A binder for this face of the TATA-box-binding protein from Cenarchaeum symbiosum had a mixed chemical problem to solve. Hydrophobic side chains lay along the target's strands, bordered by loops and helices rich in charged groups. Covering the former is generally favorable, but burying the latter is costly unless new partners replace the displaced water.

Target sequence: MLDPRTRPRVVNVVSTSDLVQRVSAKKMAAMPCCMYDEAVYGGRCGYIKTPGMQGRVTVFISGKMISVGARSVRASFGQLHEARLHLVRNGAAGDCKIRPVVRNIVATVDAGRNVPIDRISSRMPGAVYDPGSFPGMILKGLDSCSFLVFASGKMVIAGAKSPDELRRSSFDLLTRLNNAGA

Starting antibody Fv: VH: EVQLVESGGGLVKPGGSLRLSCAASGFTFSTYWMHWVRQAPGKGLEWVGMIIPISGYTKYNEKFKSRFTISLDNSKNTLYLQMGSLRAEDTAVYYCARYDSSGSTSYFDHWGQGTTVTVSS VL: DIVMTQSPDSLAVSLGERATISCKASQSVDYEGRSYMNWYQQKPGQPPKLLIYAASDLESGIPARFSGSGSGTDFTLTISSLEPEDFATYYCQQSHRYPYTFGQGTKLEIK

Predicted complex (target, then binder):
């Protein structure tokens, strides 16, 4: 029996925010910790990575920003706030306030043993298992979550919009696997 | 607000090809399973197929086997249906639909307005 | 494939009266005490709109006069007191097995 209370380990958080203004391409090209090249992506965006960031922030000239690569919501929001501050300090954007939003939390769960996904997938409605196309079983979870379950017992939960949603989804996944004969 | 807008429909001759688009807004496109459903004039609804973004996996109603391809572009928040070897019976309104679940059951919670494909000589 | 059969194909009902639509699946759509059965409403020129999921759970924003019941293979949609906006075509749909399938539809008309 899998322990439904096993805590998932967050491996990536995607969050977004909007400066609600255009960002100066000229200033981005000149500022430190920013990769901007007009020849790349048609000059549409720059990439900010300061020493304190786990991942990076993509900044579009429209003012939209995407944070990737952080391993917690706090760190992901911190990257967006730091990118905003860096842009303002270097004159690429005017002073502003942002409201970061979580778009996707990806986490892993490890059962520590093999899981009989051949048998389980034949029992569960909506389960997808087509090893010629993808080696794992795919399940739709609660809310916007999707589950990947591999025969090794490694599992991925993606699409959660909050830590609470991730925890509920992890519990749901492990409970459903136990009920299906895991 | 969740919105789905289909486009790319039109008149095409039998044996021809057409690519439909579905532009999504108001939600994170890559976290939802996305489907195509069609409806012939005066007829009921028919499931065409789906794509699961996390894996890229596609599944089709076998009726459309190899003639239709579903794909997506996450950077444009857009779903595609590539249709080939079109037949008169493929004449229909084509809807994109967002697939969601609650309490471990699943349903189509948002639909686009549809785009019309007419296959005629 | 699971064949979904609705009855009747059409139904004429007066305003304020009750309407009942049946849906029968060719095999059970239940799993672990839950029915993988949904109901949609479609008005002319419009896309389908979700009314009920899991056989009996009312979608947010849908009036309480709509209800669903049943399990296994036999399902019913009930509209307790018809309003003018309820005249439409209704579809049941199963999400138990691929391919997902819909009933042929029931057209609800004013008597």
């Amino acid at each position: 029996m899998l322990d439904p209370r096993t805590r998932p380990r967050v491996v990536n958080v995607v969050s977004t925010s909007d400066l609600v203004q255009r960002v100066s391409a000229k200033k981005m090209a000149a500022m430190p910790c920013c990769m901007y090249d007009e020849a790349v992506y048609g000059g549409r965006c720059g990439y900010i990575k300061t020493p304190g960031m786990q991942g990076r922030v993509t900044v579009f000239i429209s003012g939209k920003m995407i944070s990737v690569g952080a391993r917690s919501v706090r760190a992901s929001f911190g990257q967006l706030h730091e990118a905003r501050l860096h842009l303002v300090r270097n004159g690429a954007a005017g002073d502003c306030k942002i409201r970061p939003v979580v778009r996707n939390i990806v986490a892993t769960v490890d059962a520590g043993r093999n899981v009989p996904i051949d048998r389980i997938s034949s029992r569960m409605p909506g389960a997808v298992y087509d090893p010629g196309s993808f080696p794992g079983m795919i399940l739709k979870g609660l809310d916007s979550c999707s589950f990947l379950v591999f025969a090794s017992g490694k599992m991925v939960i993606a699409g959660a919009k909050s830590p609470d949603e991730l925890r509920r989804s992890s519990f749901d996944l492990l409970t459903r696997l136990n009920n299906a004969g895991a | 607000e969740v919105q789905l807008v289909e486009s790319g429909g039109g008149l095409v001759k039998p044996g021809g090809s057409l690519r439909l688009s579905c532009a999504a807004s108001g939600f994170t496109f890559s976290t939802y399973w996305m489907h195509w459903v069609r409806q012939a004039p005066g007829k009921g609804l028919e499931w065409v197929g789906m794509i699961i973004p996390i894996s890229g996996y596609t599944k089709y109603n076998e009726k459309f086997k190899s003639r239709f391809t579903i794909s997506l572009d996450n950077s444009k928040n857009t779903l595609y249906l590539q249709m080939g070897s079109l037949r008169a019976e493929d004449t229909a309104v084509y809807y994109c639909a967002r697939y969601d679940s609650s309490g471990s059951t699943s349903y189509f919670d948002h639909w686009g307005q549809g785009t019309t494909v007419t296959v005629s000589s | 494939d699971i064949v979904m059969t609705q009855s009747p194909d059409s139904l004429a009902v007066s305003l304020g009266e009750r309407a009942t639509i049946s849906c029968k699946a060719s095999q059970s759509v239940d799993y672990e005490g839950r029915s993988y059965m949904n109901w949609y409403q479609q008005k002319p020129g419009q896309p389908p709109k979700l009314l009920i999921y899991a056989a009996s759970d009312l979608e947010s924003g849908i009036p309480a006069r709509f209800s669903g019941s049943g399990s296994g293979t036999d399902f019913t949609l009930t509209i307790s007191s018809l309003e003018p906006e309820d005249f439409a075509t209704y579809y049941c749909q199963q999400s138990h097995r691929y391919p997902y399938t819909f009933g042929q539809g029931t057209k609800l008309e004013i008597k």

Nothing here was made or tested; all structures and outcomes were computed. The prefixes H: and L: mark the antibody's heavy and light chains, target residues have no prefix, and numbering runs sequentially along each chain. Each candidate was built from the reference, the best design so far.

With tyrosine in place of H:Ser55, the predicted interaction remained about the same. This CDR-H2 serine had touched Phe134, whereas the ring reached Ile138, Leu148 and Ala158, and its residue hydrogen-bonded to strand backbone. Neighboring H:Tyr57 lost Asp130 and Ser133, perhaps offsetting the gain.

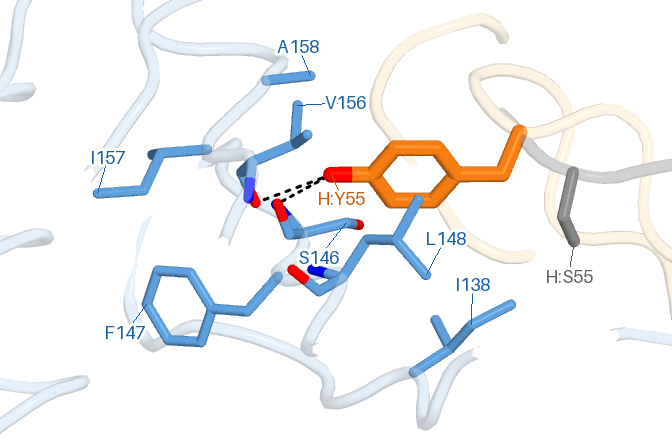
Tyrosine in place of H:Ser55 near Ile138 and Leu148, with the old side chain gray, the new one orange and target residues blue. Dashes in these pictures mark polar contacts in a single prediction; the discussion ignores those that don't recur across predictions.

Asparagine in place of H:Thr31, with tyrosine in place of H:Ser106, had no clear effect on predicted binding. The CDR-H1 asparagine hydrogen-bonded to the Arg103 backbone. In CDR-H3, where the serine had lacked a steady partner, tyrosine bonded to Arg176 and the Lys140 backbone, but L:Glu32 lost Asn179.

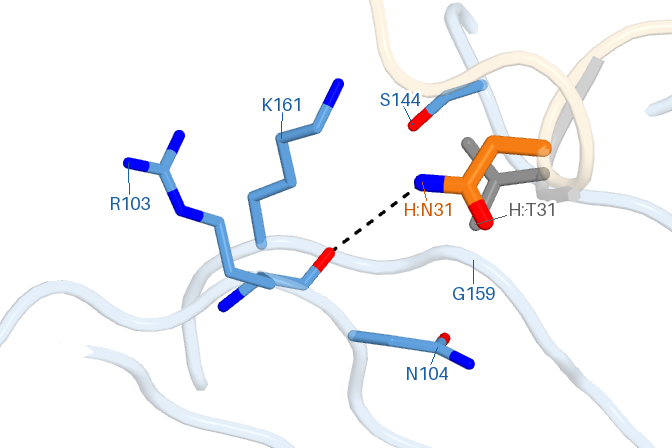
Asparagine in place of H:Thr31, near Arg103 and Gly159.

On its own, asparagine in place of H:Thr31 probably left the modelled binder holding just as tightly. It kept threonine's contact with Gly159 and added the Arg103 bond, although H:Asp100 came close to the like-charged Asp143. The starting design remained the reference.

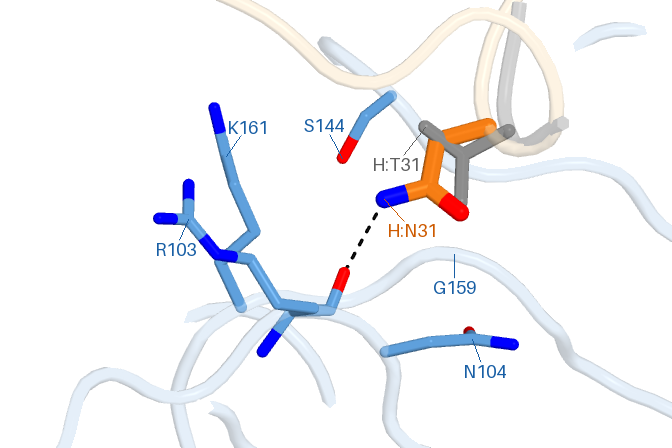
Asparagine in place of H:Thr31, with Arg103, Gly159 and Lys161.

Once a candidate carried glycine in place of H:Phe27 and tyrosine in place of H:Ser101, it was predicted to bind more tightly. Neither residue at H:27 made steady contact. In CDR-H3, serine's bond to the Gly141 backbone gave way to a ring lying against Lys140, Gly141, Leu142 and Arg176, with a hydrogen bond to Asp172. Tyrosine plausibly suited this patch by covering the carbon stems of charged side chains while offering a hydroxyl, though its effect was not isolated. Both edits entered the reference.

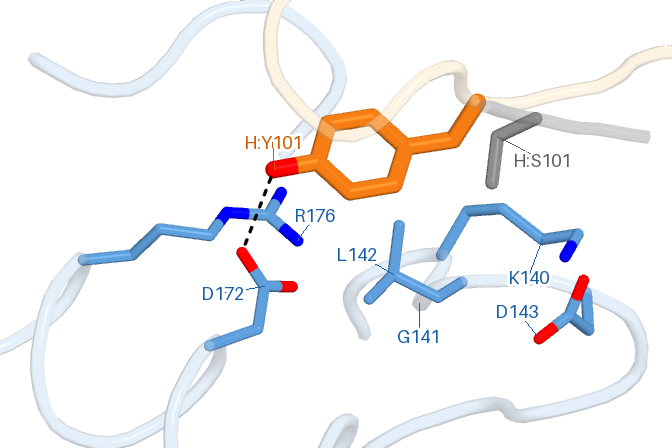
Tyrosine in place of H:Ser101, beside Lys140, Asp172 and Arg176.

Relative to that reference, tyrosine in place of H:Ser106 did not appreciably alter the computed association. Unlike serine, it reached Gly126 and hydrogen-bonded to Arg176 and the Pro125 backbone, while H:Tyr99 lost contact with Lys140.

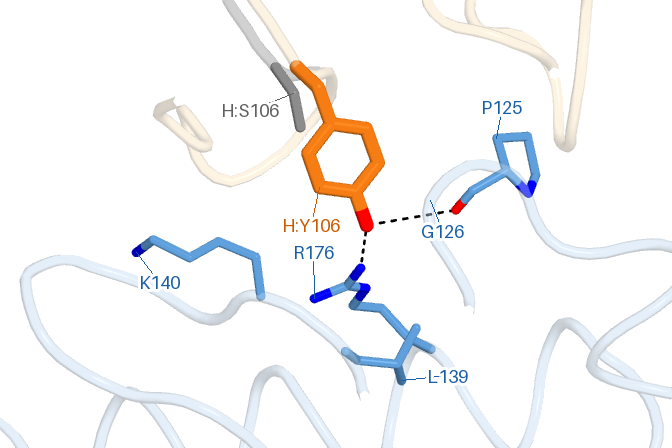
Tyrosine in place of H:Ser106, near Pro125 and Arg176.

When asparagine in place of H:Thr31 was tried again, the predicted interaction persisted essentially unaltered. Threonine now rested against Ser144, and asparagine added Gly159, but H:Ile54 slipped from Ser146 and H:Tyr101 from Lys140.

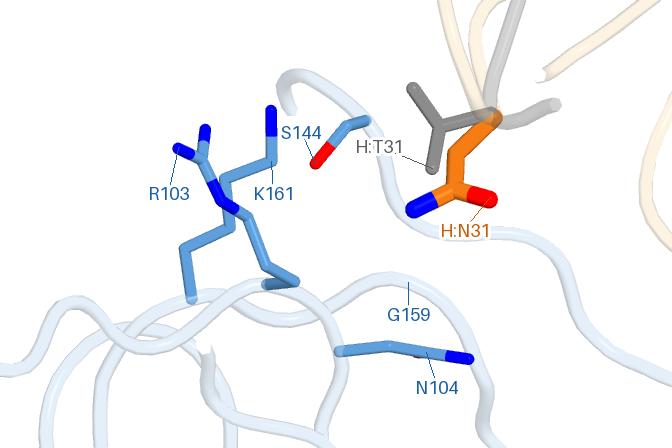
Asparagine in place of H:Thr31, beside Ser144 and Gly159.

Phenylalanine in place of both H:Gly27 and H:Tyr32 made little difference to predicted binding. The restored H:Phe27 found no partner, while H:Phe32 met Asp143 and Ser144, which tyrosine had not steadily reached. H:Tyr101 lost its Asp172 bond, suggesting that neither this bond nor the glycine was essential.

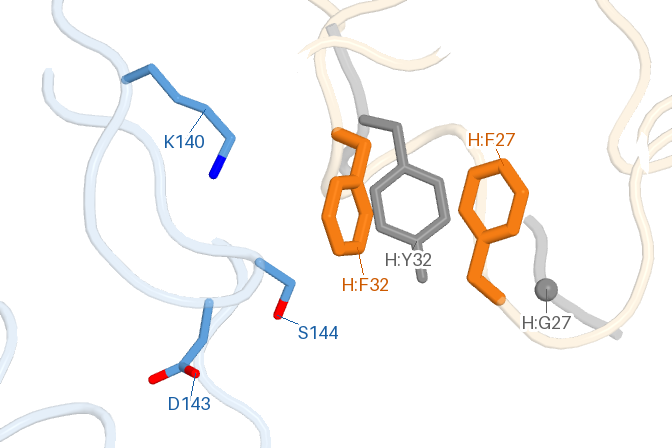
Phenylalanine in place of H:Gly27 and H:Tyr32, with Asp143 and Ser144.

Valine in place of H:Tyr57, with methionine in place of L:Arg97, left the antibody with tighter predicted binding. Tyrosine had spanned Val128, Asp130, Ser133 and Ile138; the compact valine touched only the hydrophobic Phe134 and Ile138. In CDR-L3, methionine gave up arginine's glancing contact with Ser122, and neighboring L:Tyr98 regained a bond to the Gly126 backbone. Either edit might have helped, and both were carried forward.

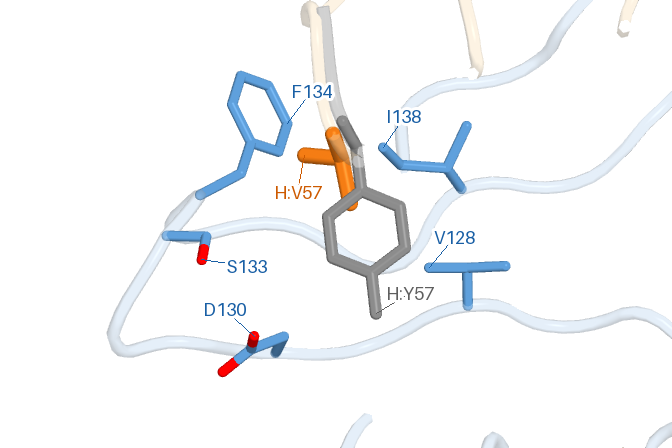
Valine in place of H:Tyr57, near Val128, Phe134 and Ile138.

The next candidate had serine in place of H:Thr31, tryptophan in place of H:Ile54, leucine in place of H:Ser55, histidine in place of L:Glu32 and tyrosine in place of L:His96. It was predicted to bind much as before. Tryptophan kept Leu148, adding Ala158 and a bond to Ser146, and leucine added Ile138. Histidine bonded to the Asn179 backbone and tyrosine settled against Pro125. However, serine only grazed Ser144 and L:Tyr31 lost Met124.

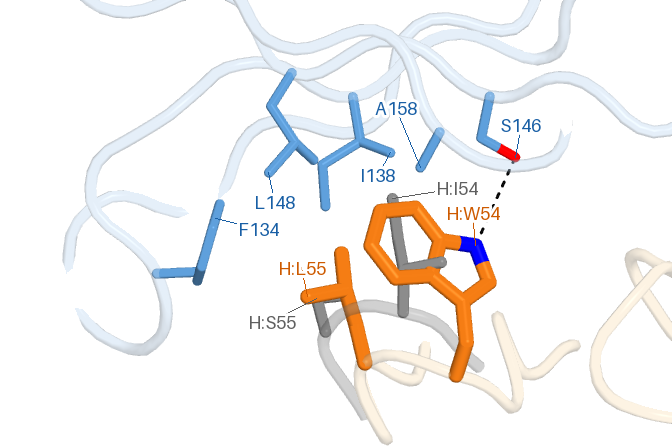
Tryptophan in place of H:Ile54 and leucine in place of H:Ser55, near Phe134 and Leu148.

Against the same reference, glutamate in place of H:Thr31, leucine in place of both H:Ile54 and H:Val57, tryptophan in place of L:Tyr36 and tyrosine in place of L:His96 scarcely altered the computed association. Glutamate traded Ser144 for a salt bridge to Lys161, the leucines added Ala158 and Ser133, and both light-chain rings met Pro125. These contacts did not explain the lack of gain.

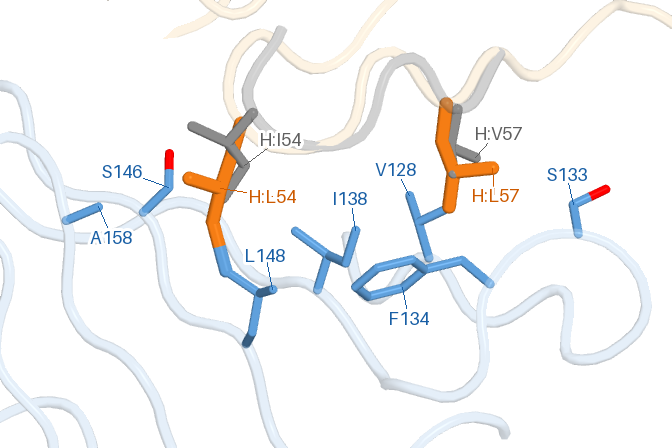
Leucine in place of H:Val57 and H:Ile54, near Phe134, Ile138 and Ala158.

Then came asparagine in place of H:Thr31, phenylalanine in place of H:Ser55, tyrosine in place of both H:Val57 and H:Ser106, and arginine in place of L:Met97. Once these were introduced, the predicted interaction strengthened slightly. H:Phe55 exchanged serine's Phe134 contact for the largely hydrophobic patch around Ile138, Leu148 and Ala158. H:Asn31 bonded to the Arg103 and Gly159 backbones, and H:Tyr106 to the Pro125 backbone and Arg176. The restored H:Tyr57 recovered Val128 and Asp130, while L:Arg97 bonded to the Ser122 backbone. The set became the reference, with no single edit earning the credit.

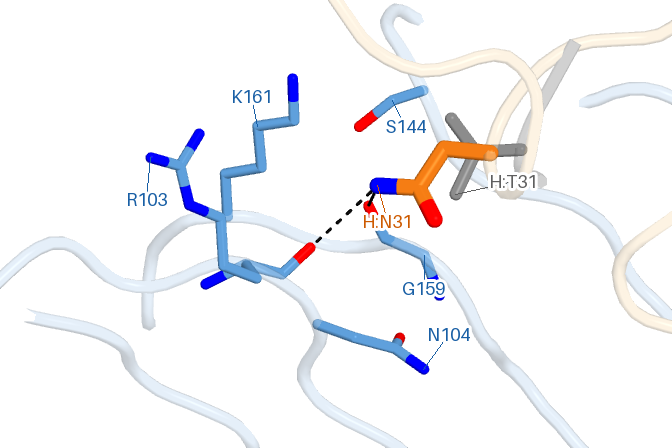
Asparagine in place of H:Thr31, among Arg103, Ser144 and Gly159.

Arginine in place of H:Phe55, with leucine in place of L:Tyr31, greatly weakened predicted binding. Arginine abandoned the strand patch and touched only Phe134, while the CDR-L1 leucine kept Arg123 and Pro125 but lost Met124. Serine had managed without that patch, so the added charge or the missing light-chain ring seemed likelier causes than the vacancy alone. Neither edit was kept.

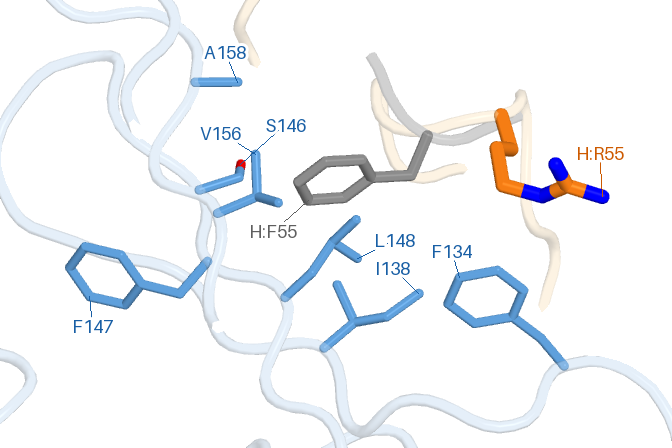
Arginine in place of H:Phe55, with Phe134, Ile138 and Leu148.

Phenylalanine in place of both H:Gly27 and H:Tyr32, with threonine in place of H:Asn31, probably left modelled binding just as tight. Threonine lost asparagine's backbone bonds, H:Phe32 lost Ser144, and H:27 still made no steady contact. CDR-H1 appeared forgiving at these positions.

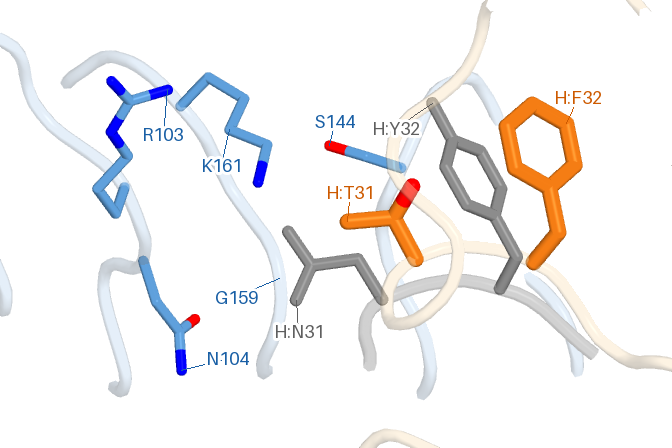
Threonine in place of H:Asn31 and phenylalanine in place of H:Tyr32, with Arg103 and Ser144.

With phenylalanine in place of H:Tyr57 and threonine in place of H:Tyr106, the antibody was expected to bind about as before. Phenylalanine kept tyrosine's contacts, suggesting the hydroxyl was dispensable. Threonine lost the grip on Pro125, Gly126, Lys140 and Arg176, apparently at little cost.

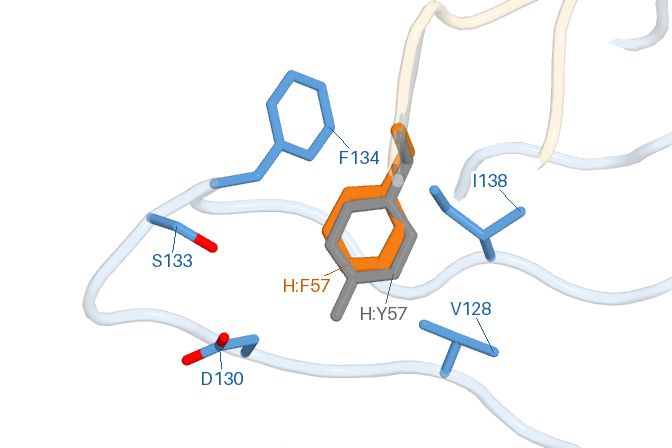
Phenylalanine in place of H:Tyr57, beside Val128, Phe134 and Ile138.

The best design therefore carried H:Gly27, H:Asn31, H:Phe55, H:Tyr101 and H:Tyr106 with the original light chain. Its interface was modelled with confidence, and it was predicted to bind far better than the start.

Final sequence: VH: EVQLVESGGGLVKPGGSLRLSCAASGGTFSNYWMHWVRQAPGKGLEWVGMIIPIFGYTKYNEKFKSRFTISLDNSKNTLYLQMGSLRAEDTAVYYCARYDYSGSTYYFDHWGQGTTVTVSS VL: DIVMTQSPDSLAVSLGERATISCKASQSVDYEGRSYMNWYQQKPGQPPKLLIYAASDLESGIPARFSGSGSGTDFTLTISSLEPEDFATYYCQQSHRYPYTFGQGTKLEIK

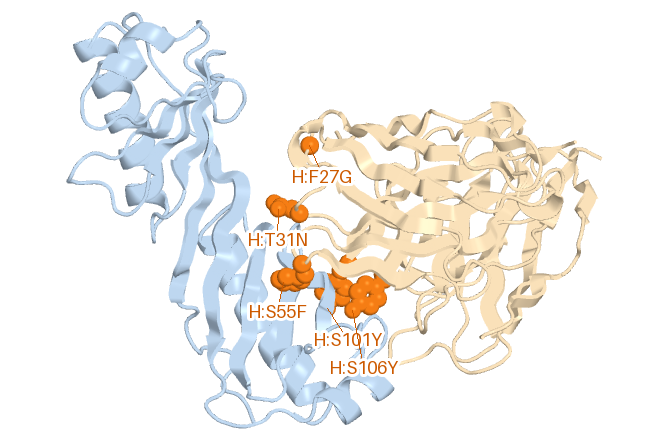
The final complex, with the target pale blue, the binder pale orange and side chains that differ from the start as orange spheres.

For this target, the predictions favored a largely aromatic interface. H:Trp33, H:Ile52 and H:Phe55 covered the strands around Ile138, H:57 accepted aromatic or aliphatic side chains, and light-chain tyrosines lined the stretch from Arg123 to Val128. Tyrosine at H:101, between Lys140 and Arg176, was the likeliest source of an individual gain, though it arrived with another edit. Extra polar contacts from H:31 or H:106 bought little alone. The combination to avoid was a positive charge at H:55 with loss of the ring at L:31.